Student: The target is a type II toxin-antitoxin system HicA family toxin from Eubacteriales.

Target sequence: MSTIEKRLQKFYKKPIPNDITFSDIEVLAEYFGCQIITGGNHSKKVVHKASGTVIPIPVHGKYVKEAYIKELKVLFDSVGRS

Starting antibody Fv, numbered sequentially along each chain: VH: EVQLVQSGAEVKKPGESLKISCKGSGYTATYGWIGWVRQMPGKGLEWMGLIHLGDGRTEYSPSFQGQVTISADKSITTAYLQWSSLKASDTAMYYCARNYVFADDDDNSWGQGTLVTVSS VL: DIVMTQTPLSSPVTLGQPASISCRSSQSLLLFGFIQALSWLQQRPGQPPRLLIYEASYRASGVPDRFSGSGAGTDFTLKISRVEAEDVGVYYCMQLLKRPYTFGGGTKVEIK

Tutor: Every structure and effect here comes from comparing computed models of the interface, not from measurement.

Student: What happens in the first round, with VL R99K/Y101D?

Tutor: Predicted affinity increases. In CDR-L3, Y101 has no stable partner, whereas D101 forms a salt bridge with target R81. VL R99 only grazes target S82, while K99 hydrogen-bonds to the backbone of target R81. An acid beside that arginine plausibly helps, but the swaps arrive together, so neither gets sole credit. Both enter the running best.

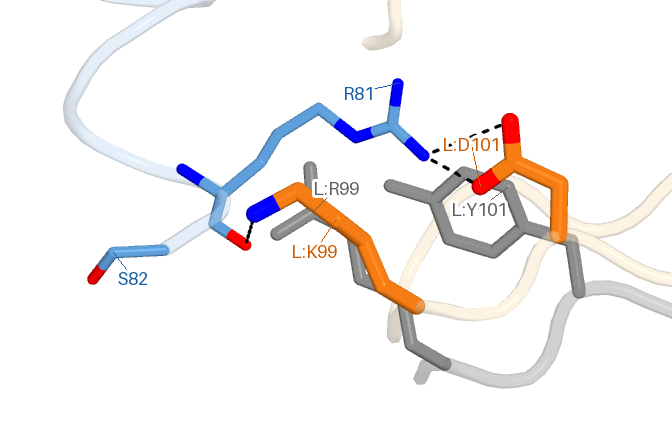
VL R99K/Y101D beside target R81 and S82, with old side chains gray, new ones orange and target residues blue. Only one of the repeated predictions is pictured each time, with dashes for its possible hydrogen bonds; the description keeps to bonds found in a majority of the models.

Student: How does VH F102L/D107A fare on top of that?

Tutor: It is predicted to be advantageous, and both swaps carry forward. In CDR-H3, the smaller L102 loses target F76 but still lies against Y12, F32 and D77, keeping its backbone hydrogen bond to D77. A107 largely gives up the aspartate's contact with target V74. Meanwhile, VH D104 and D106 gain salt bridges to target K70, so the acidic loop may be settling more favorably.

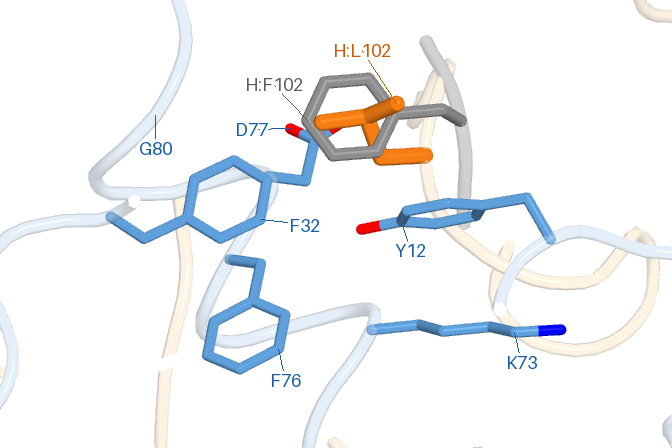
VH F102L among target Y12, F32, F76 and D77.

Student: And VH T28I with VL F34H?

Tutor: Predicted affinity decreases sharply, so the running best stands. In CDR-H1, I28 touches target V74 as threonine does. In CDR-L1, F34 covers target L8, Q9 and Y12, but the more polar histidine misses Y12. VH D104 also loses its bridge to target K70. Poorer coverage of that largely hydrophobic patch is a likely contributor.

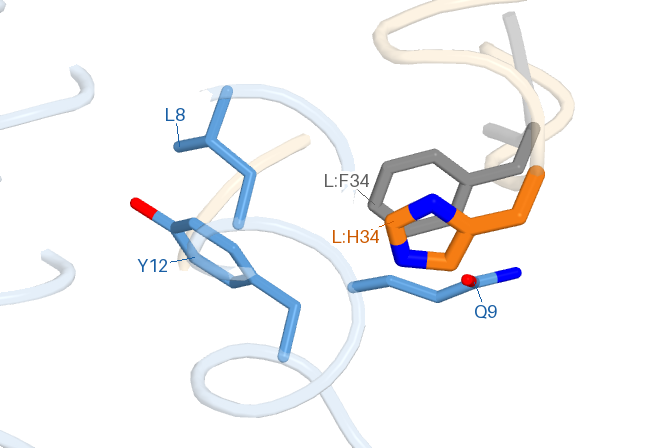
VL F34H with target L8, Q9 and Y12.

Student: What about VH W33F/Y100H with VL K99R?

Tutor: This round increases predicted affinity. In CDR-H3, H100 keeps the tyrosine's contacts with target V74 and D77, reaches S78 and adds a hydrogen bond to D77. A compact polar ring seems to suit this spot. There are costs: F33 in CDR-H1 gives up tryptophan's hydrogen bond to the target S78 backbone, and target R81 loses its bonds to VL 99 and 101. VH Y27, however, gains hydrogen bonds to target E71 and the A67 backbone. All three swaps join the running best.

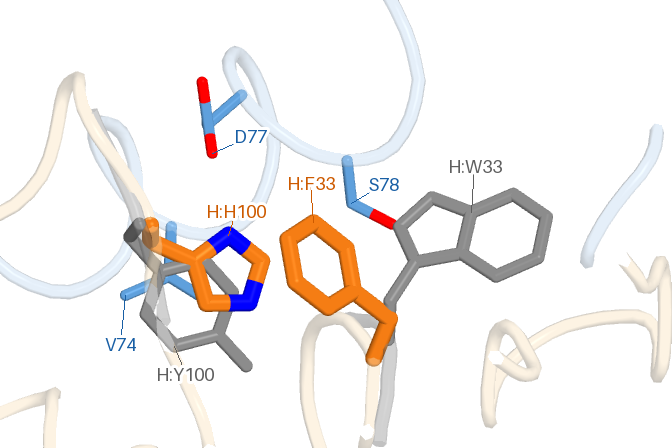
VH W33F/Y100H near target V74, D77 and S78.

Student: What does VH H100Y/V101T/D106E do?

Tutor: It is predicted to be very damaging and is dropped. Y100 holds none of histidine's contacts, and T101 loses valine's backbone hydrogen bond to target D77. E106 preserves the salt bridge to target K70, but VH Y27 loses its hydrogen bonds. CDR-H3 appears to be loosening its hold on the target helix.

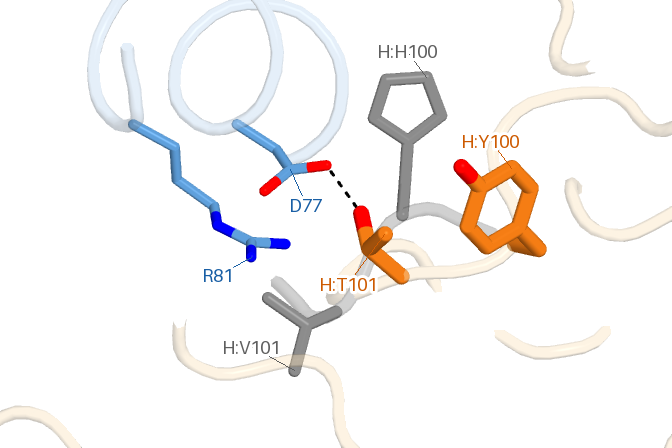
VH H100Y/V101T near target D77 and R81, with the old binder overlaid on the new pose.

Student: How about VH V101Q with VL L31Q/F34W?

Tutor: Predicted affinity decreases, and none is kept. VH Q101 retains the backbone bond to target D77 but loses valine's contact with R81. VL Q31 loses leucine's faint touch on that same arginine. VL W34, although larger than phenylalanine, misses target Y12, which suggests that shape matters there as well as hydrophobicity.

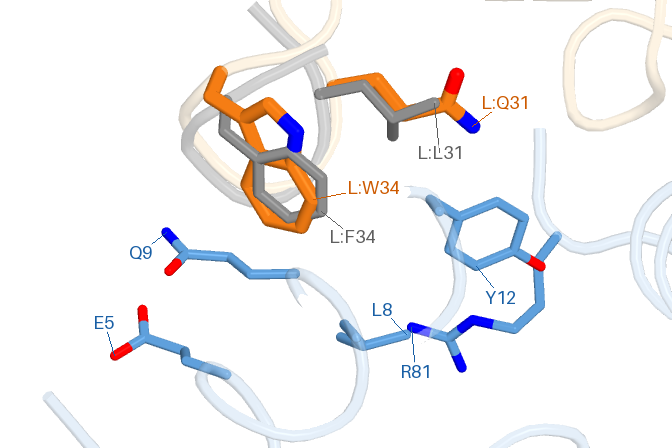
VL L31Q/F34W with target L8, Q9, Y12 and R81.

Student: And VH G32S/V101Y with VL Y54Q?

Tutor: The combination is predicted to be damaging. VH S32 stays peripheral, like glycine, and VH Y101 keeps valine's contacts. In the VL framework, however, Y54 rests against target K14, which glutamine hardly reaches. Losing an aromatic face against lysine's long chain may hurt, as may the loss of VH Y27's hydrogen bonds.

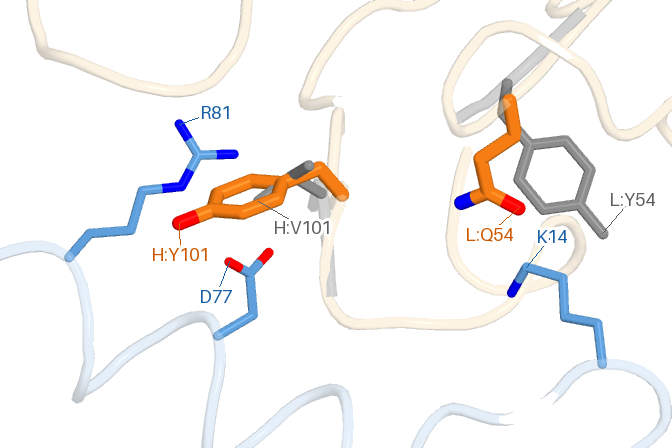
VH V101Y and VL Y54Q with target K14, D77 and R81.

Student: What comes of VH F33K/D104I?

Tutor: A large decrease in predicted affinity. Unlike the marginal phenylalanine, K33 forms a salt bridge with target D77, but it also sits near the positive R81, and VH H100 loses its own bond to D77. In CDR-H3, I104 abandons the aspartate's salt bridge to target K73. The new charge pair apparently cannot repay what is lost around it.

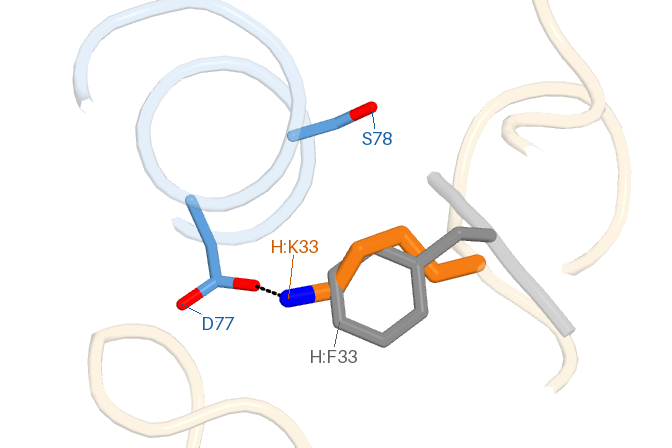
VH F33K beside target D77 and S78.

Student: What about VL F34V/Y58D?

Tutor: That pair is predicted to be strongly damaging. V34 keeps only target Q9, losing L8 and Y12, presumably because it is too short. In CDR-L2, D58 trades tyrosine's packing against target K14 for a salt bridge, which may add little since VL E55 already pairs with that lysine. VH Y27 also loses its hydrogen bonds.

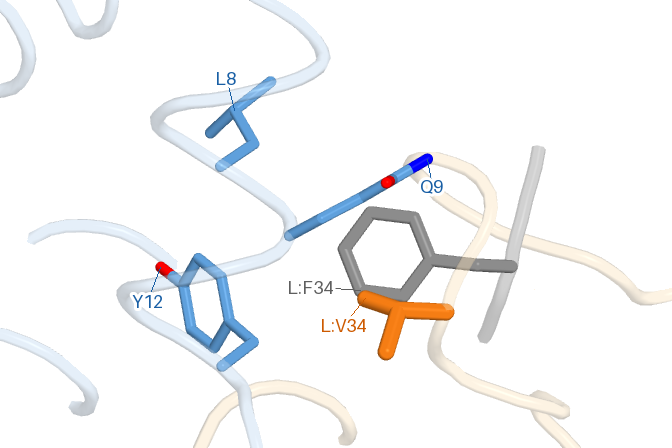
VL F34V with target L8, Q9 and Y12.

Student: Suppose VH H100Y/V101T comes without the swap at 106?

Tutor: Predicted affinity decreases relative to the running best. T101 keeps the backbone bond to target D77 and adds a hydrogen bond to R81, but Y100 lacks histidine's bond to target D77 and its contact with S78. The drop is milder than with VH D106E included, suggesting that the longer acid does harm in this background despite keeping its salt bridge.

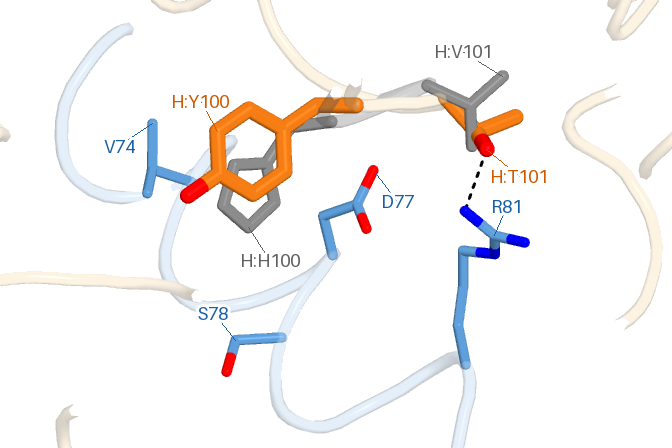
VH H100Y/V101T with target V74, D77, S78 and R81.

Student: How does VH F33W with VL L31I do?

Tutor: It is predicted to be damaging. VH W33 regains its hydrogen bond to the target S78 backbone, while VL I31 loses leucine's slight contact with target R81. VH Y27 lets go of target A67 and its bond to E71, so a local gain may be paid for elsewhere in CDR-H1.

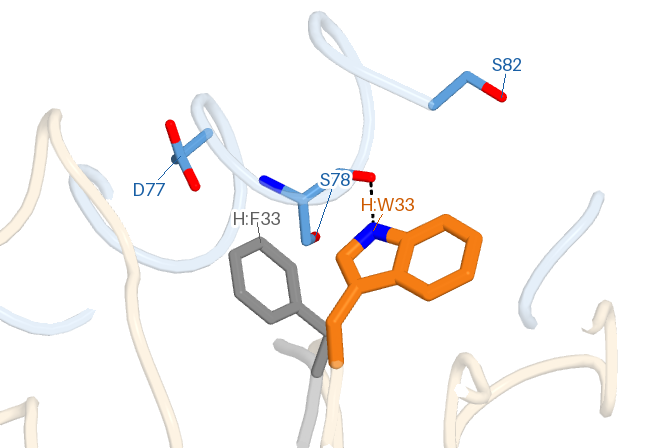
VH F33W near target D77, S78 and S82.

Student: And VH G32W/D104M?

Tutor: Predicted affinity decreases steeply. W32 adds bulk to CDR-H1 yet only brushes target V74. The uncharged M104 finds no lasting partner in place of the aspartate's salt bridge to target K73. Either the missing charge or the replacement of a flexible glycine could be responsible.

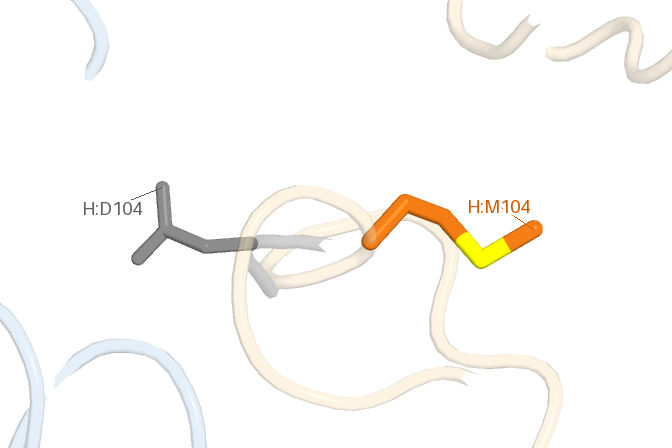
VH D104M, with the old binder overlaid on the new pose.

Student: What is the effect of VH Y27F/H100I?

Tutor: The predicted damage is large. Without the hydroxyl, F27 loses both hydrogen bonding and packing at target A67 and E71. I100 still lies against target V74 and D77, but its side chain cannot hydrogen-bond. Both swaps remove polar groups that seem to position the loops, and their shares cannot be separated.

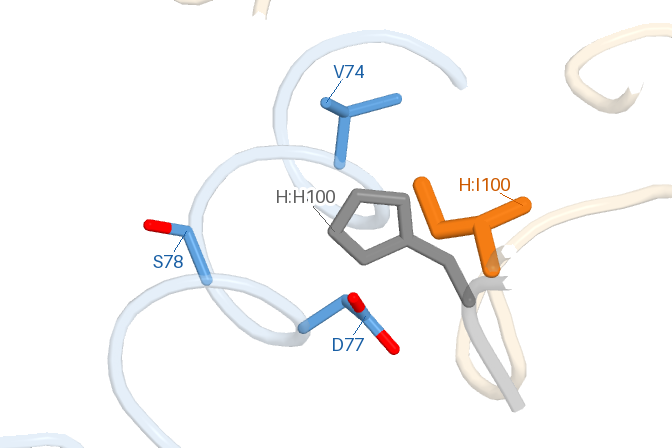
VH H100I against target V74, D77 and S78.

Student: What about VH F33W/D104E?

Tutor: Predicted affinity decreases, which the local contacts do not explain. E104 keeps the salt bridge to target K73 and adds packing against I16 and K70, while W33 bonds to the target S78 backbone. As in the other round with F33W, VH Y27 loses its hydrogen bonds, so glutamate itself may not be at fault.

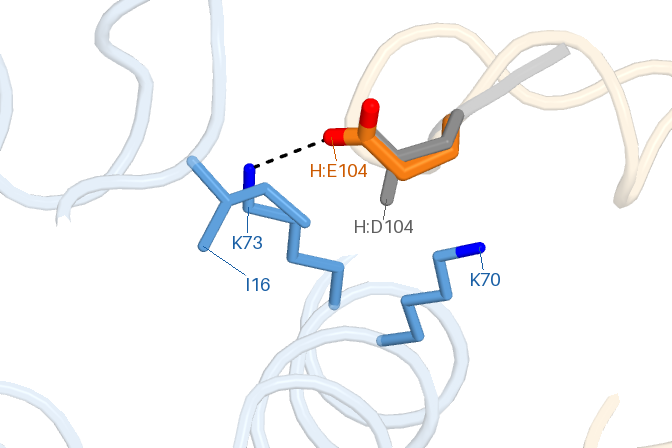
VH D104E with target I16, K70 and K73.

Student: And VH H52F/H100Y?

Tutor: These swaps are predicted to be damaging. In CDR-H2, H52 hydrogen-bonds to the side chain and backbone of target S78, whereas phenylalanine merely rests against it. Y100 again lacks histidine's bond to target D77, and VH Y27's bonds go too. This end of the target helix seems to prefer small rings that can hydrogen-bond.

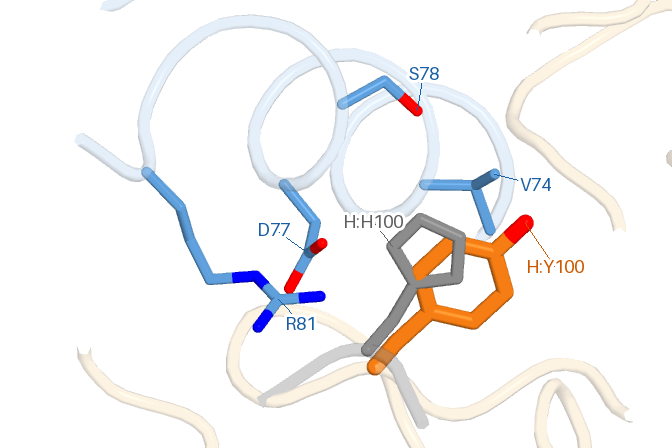
VH H100Y near target V74, D77, S78 and R81.

Student: How does VH Y31I/R57Y/N99D turn out?

Tutor: There is a large decrease in predicted affinity. Y31 in CDR-H1 spreads across target T53, I55, E71 and V74, while isoleucine scarcely meets V74. Y57 in CDR-H2 loses arginine's hydrogen bond to the target S78 backbone. VH D99, replacing a barely engaged asparagine, gains a salt bridge to target R81, as does VL D101, but these apparently cannot offset the losses.

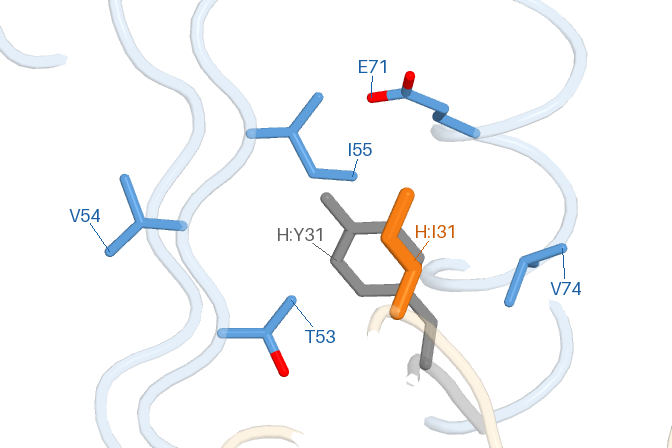
VH Y31I with target T53, I55, E71 and V74.

Student: What about VH G32Q/D104V?

Tutor: It is predicted to be severely damaging. Q32 makes firmer contact with target V74 than glycine does, but V104 loses the salt bridge to target K73, and VH Y27 loses its hydrogen bonds. Isoleucine, methionine and valine at VH 104 all accompany large drops, which points to a need for the acid, although each comes with another swap.

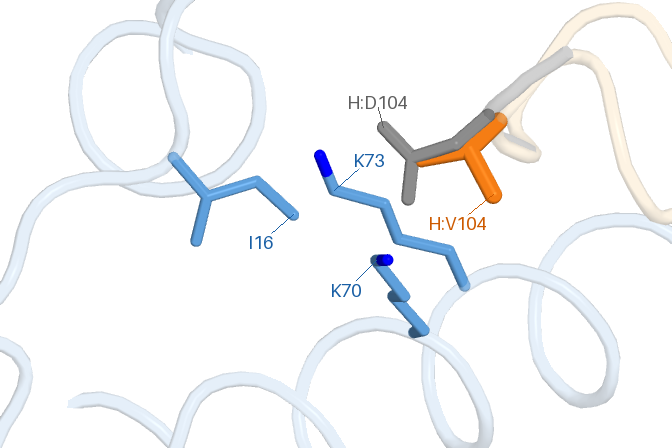
VH D104V with target I16, K70 and K73.

Student: Which design is best overall?

Tutor: The running best from the fourth round, with a large increase in predicted affinity over the start and a confidently modelled interface. It carries VH W33F/Y100H/F102L/D107A and VL Y101D, with VL 99 back to arginine.

Its sequence: VH: EVQLVQSGAEVKKPGESLKISCKGSGYTATYGFIGWVRQMPGKGLEWMGLIHLGDGRTEYSPSFQGQVTISADKSITTAYLQWSSLKASDTAMYYCARNHVLADDDANSWGQGTLVTVSS VL: DIVMTQTPLSSPVTLGQPASISCRSSQSLLLFGFIQALSWLQQRPGQPPRLLIYEASYRASGVPDRFSGSGAGTDFTLKISRVEAEDVGVYYCMQLLKRPDTFGGGTKVEIK

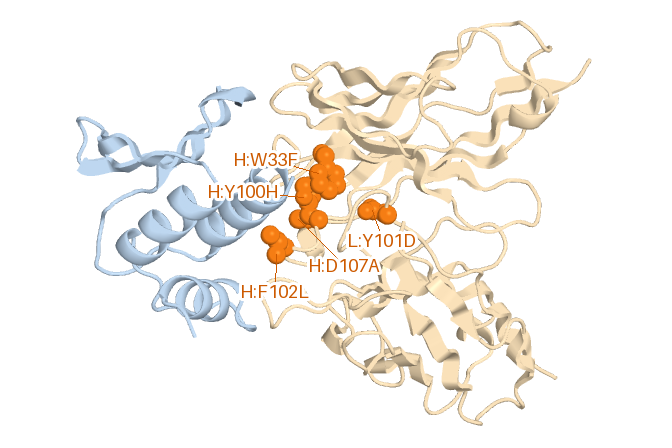
The whole complex, with the target pale blue, the binder pale orange and side chains that differ from the start as orange spheres.

Student: So what does this target want from a binder?

Tutor: The predictions favor hydrogen bonds and matched charges along the target helix from A67 to S78. That means tyrosine at VH 27 for target A67 and E71, histidines at VH 100 and 52 for target D77 and S78, and aspartates at VH 104 and 106 for target K73 and K70. The backbone of VH V101 and L102 also holds target D77.

Around those, they favor well-fitted packing: tyrosine at VH 31 across target T53, I55 and V74, leucine at VH 102 against target Y12 and F32, and phenylalanines at VL 32 and 34 over the patch around target L8. Target K14 takes tyrosines at VL 54 and 58, plus the acid at VL 55.

They argue against hydrophobic residues at VH 104, stripping the polar groups from VH 27, 52 or 100, enlarging VH G32, and replacing VH F33 or VL F34. Because the swaps come in groups, each of these preferences is an inference. Throughout, the predictions disfavor buying a new salt bridge at the expense of established packing and hydrogen bonds.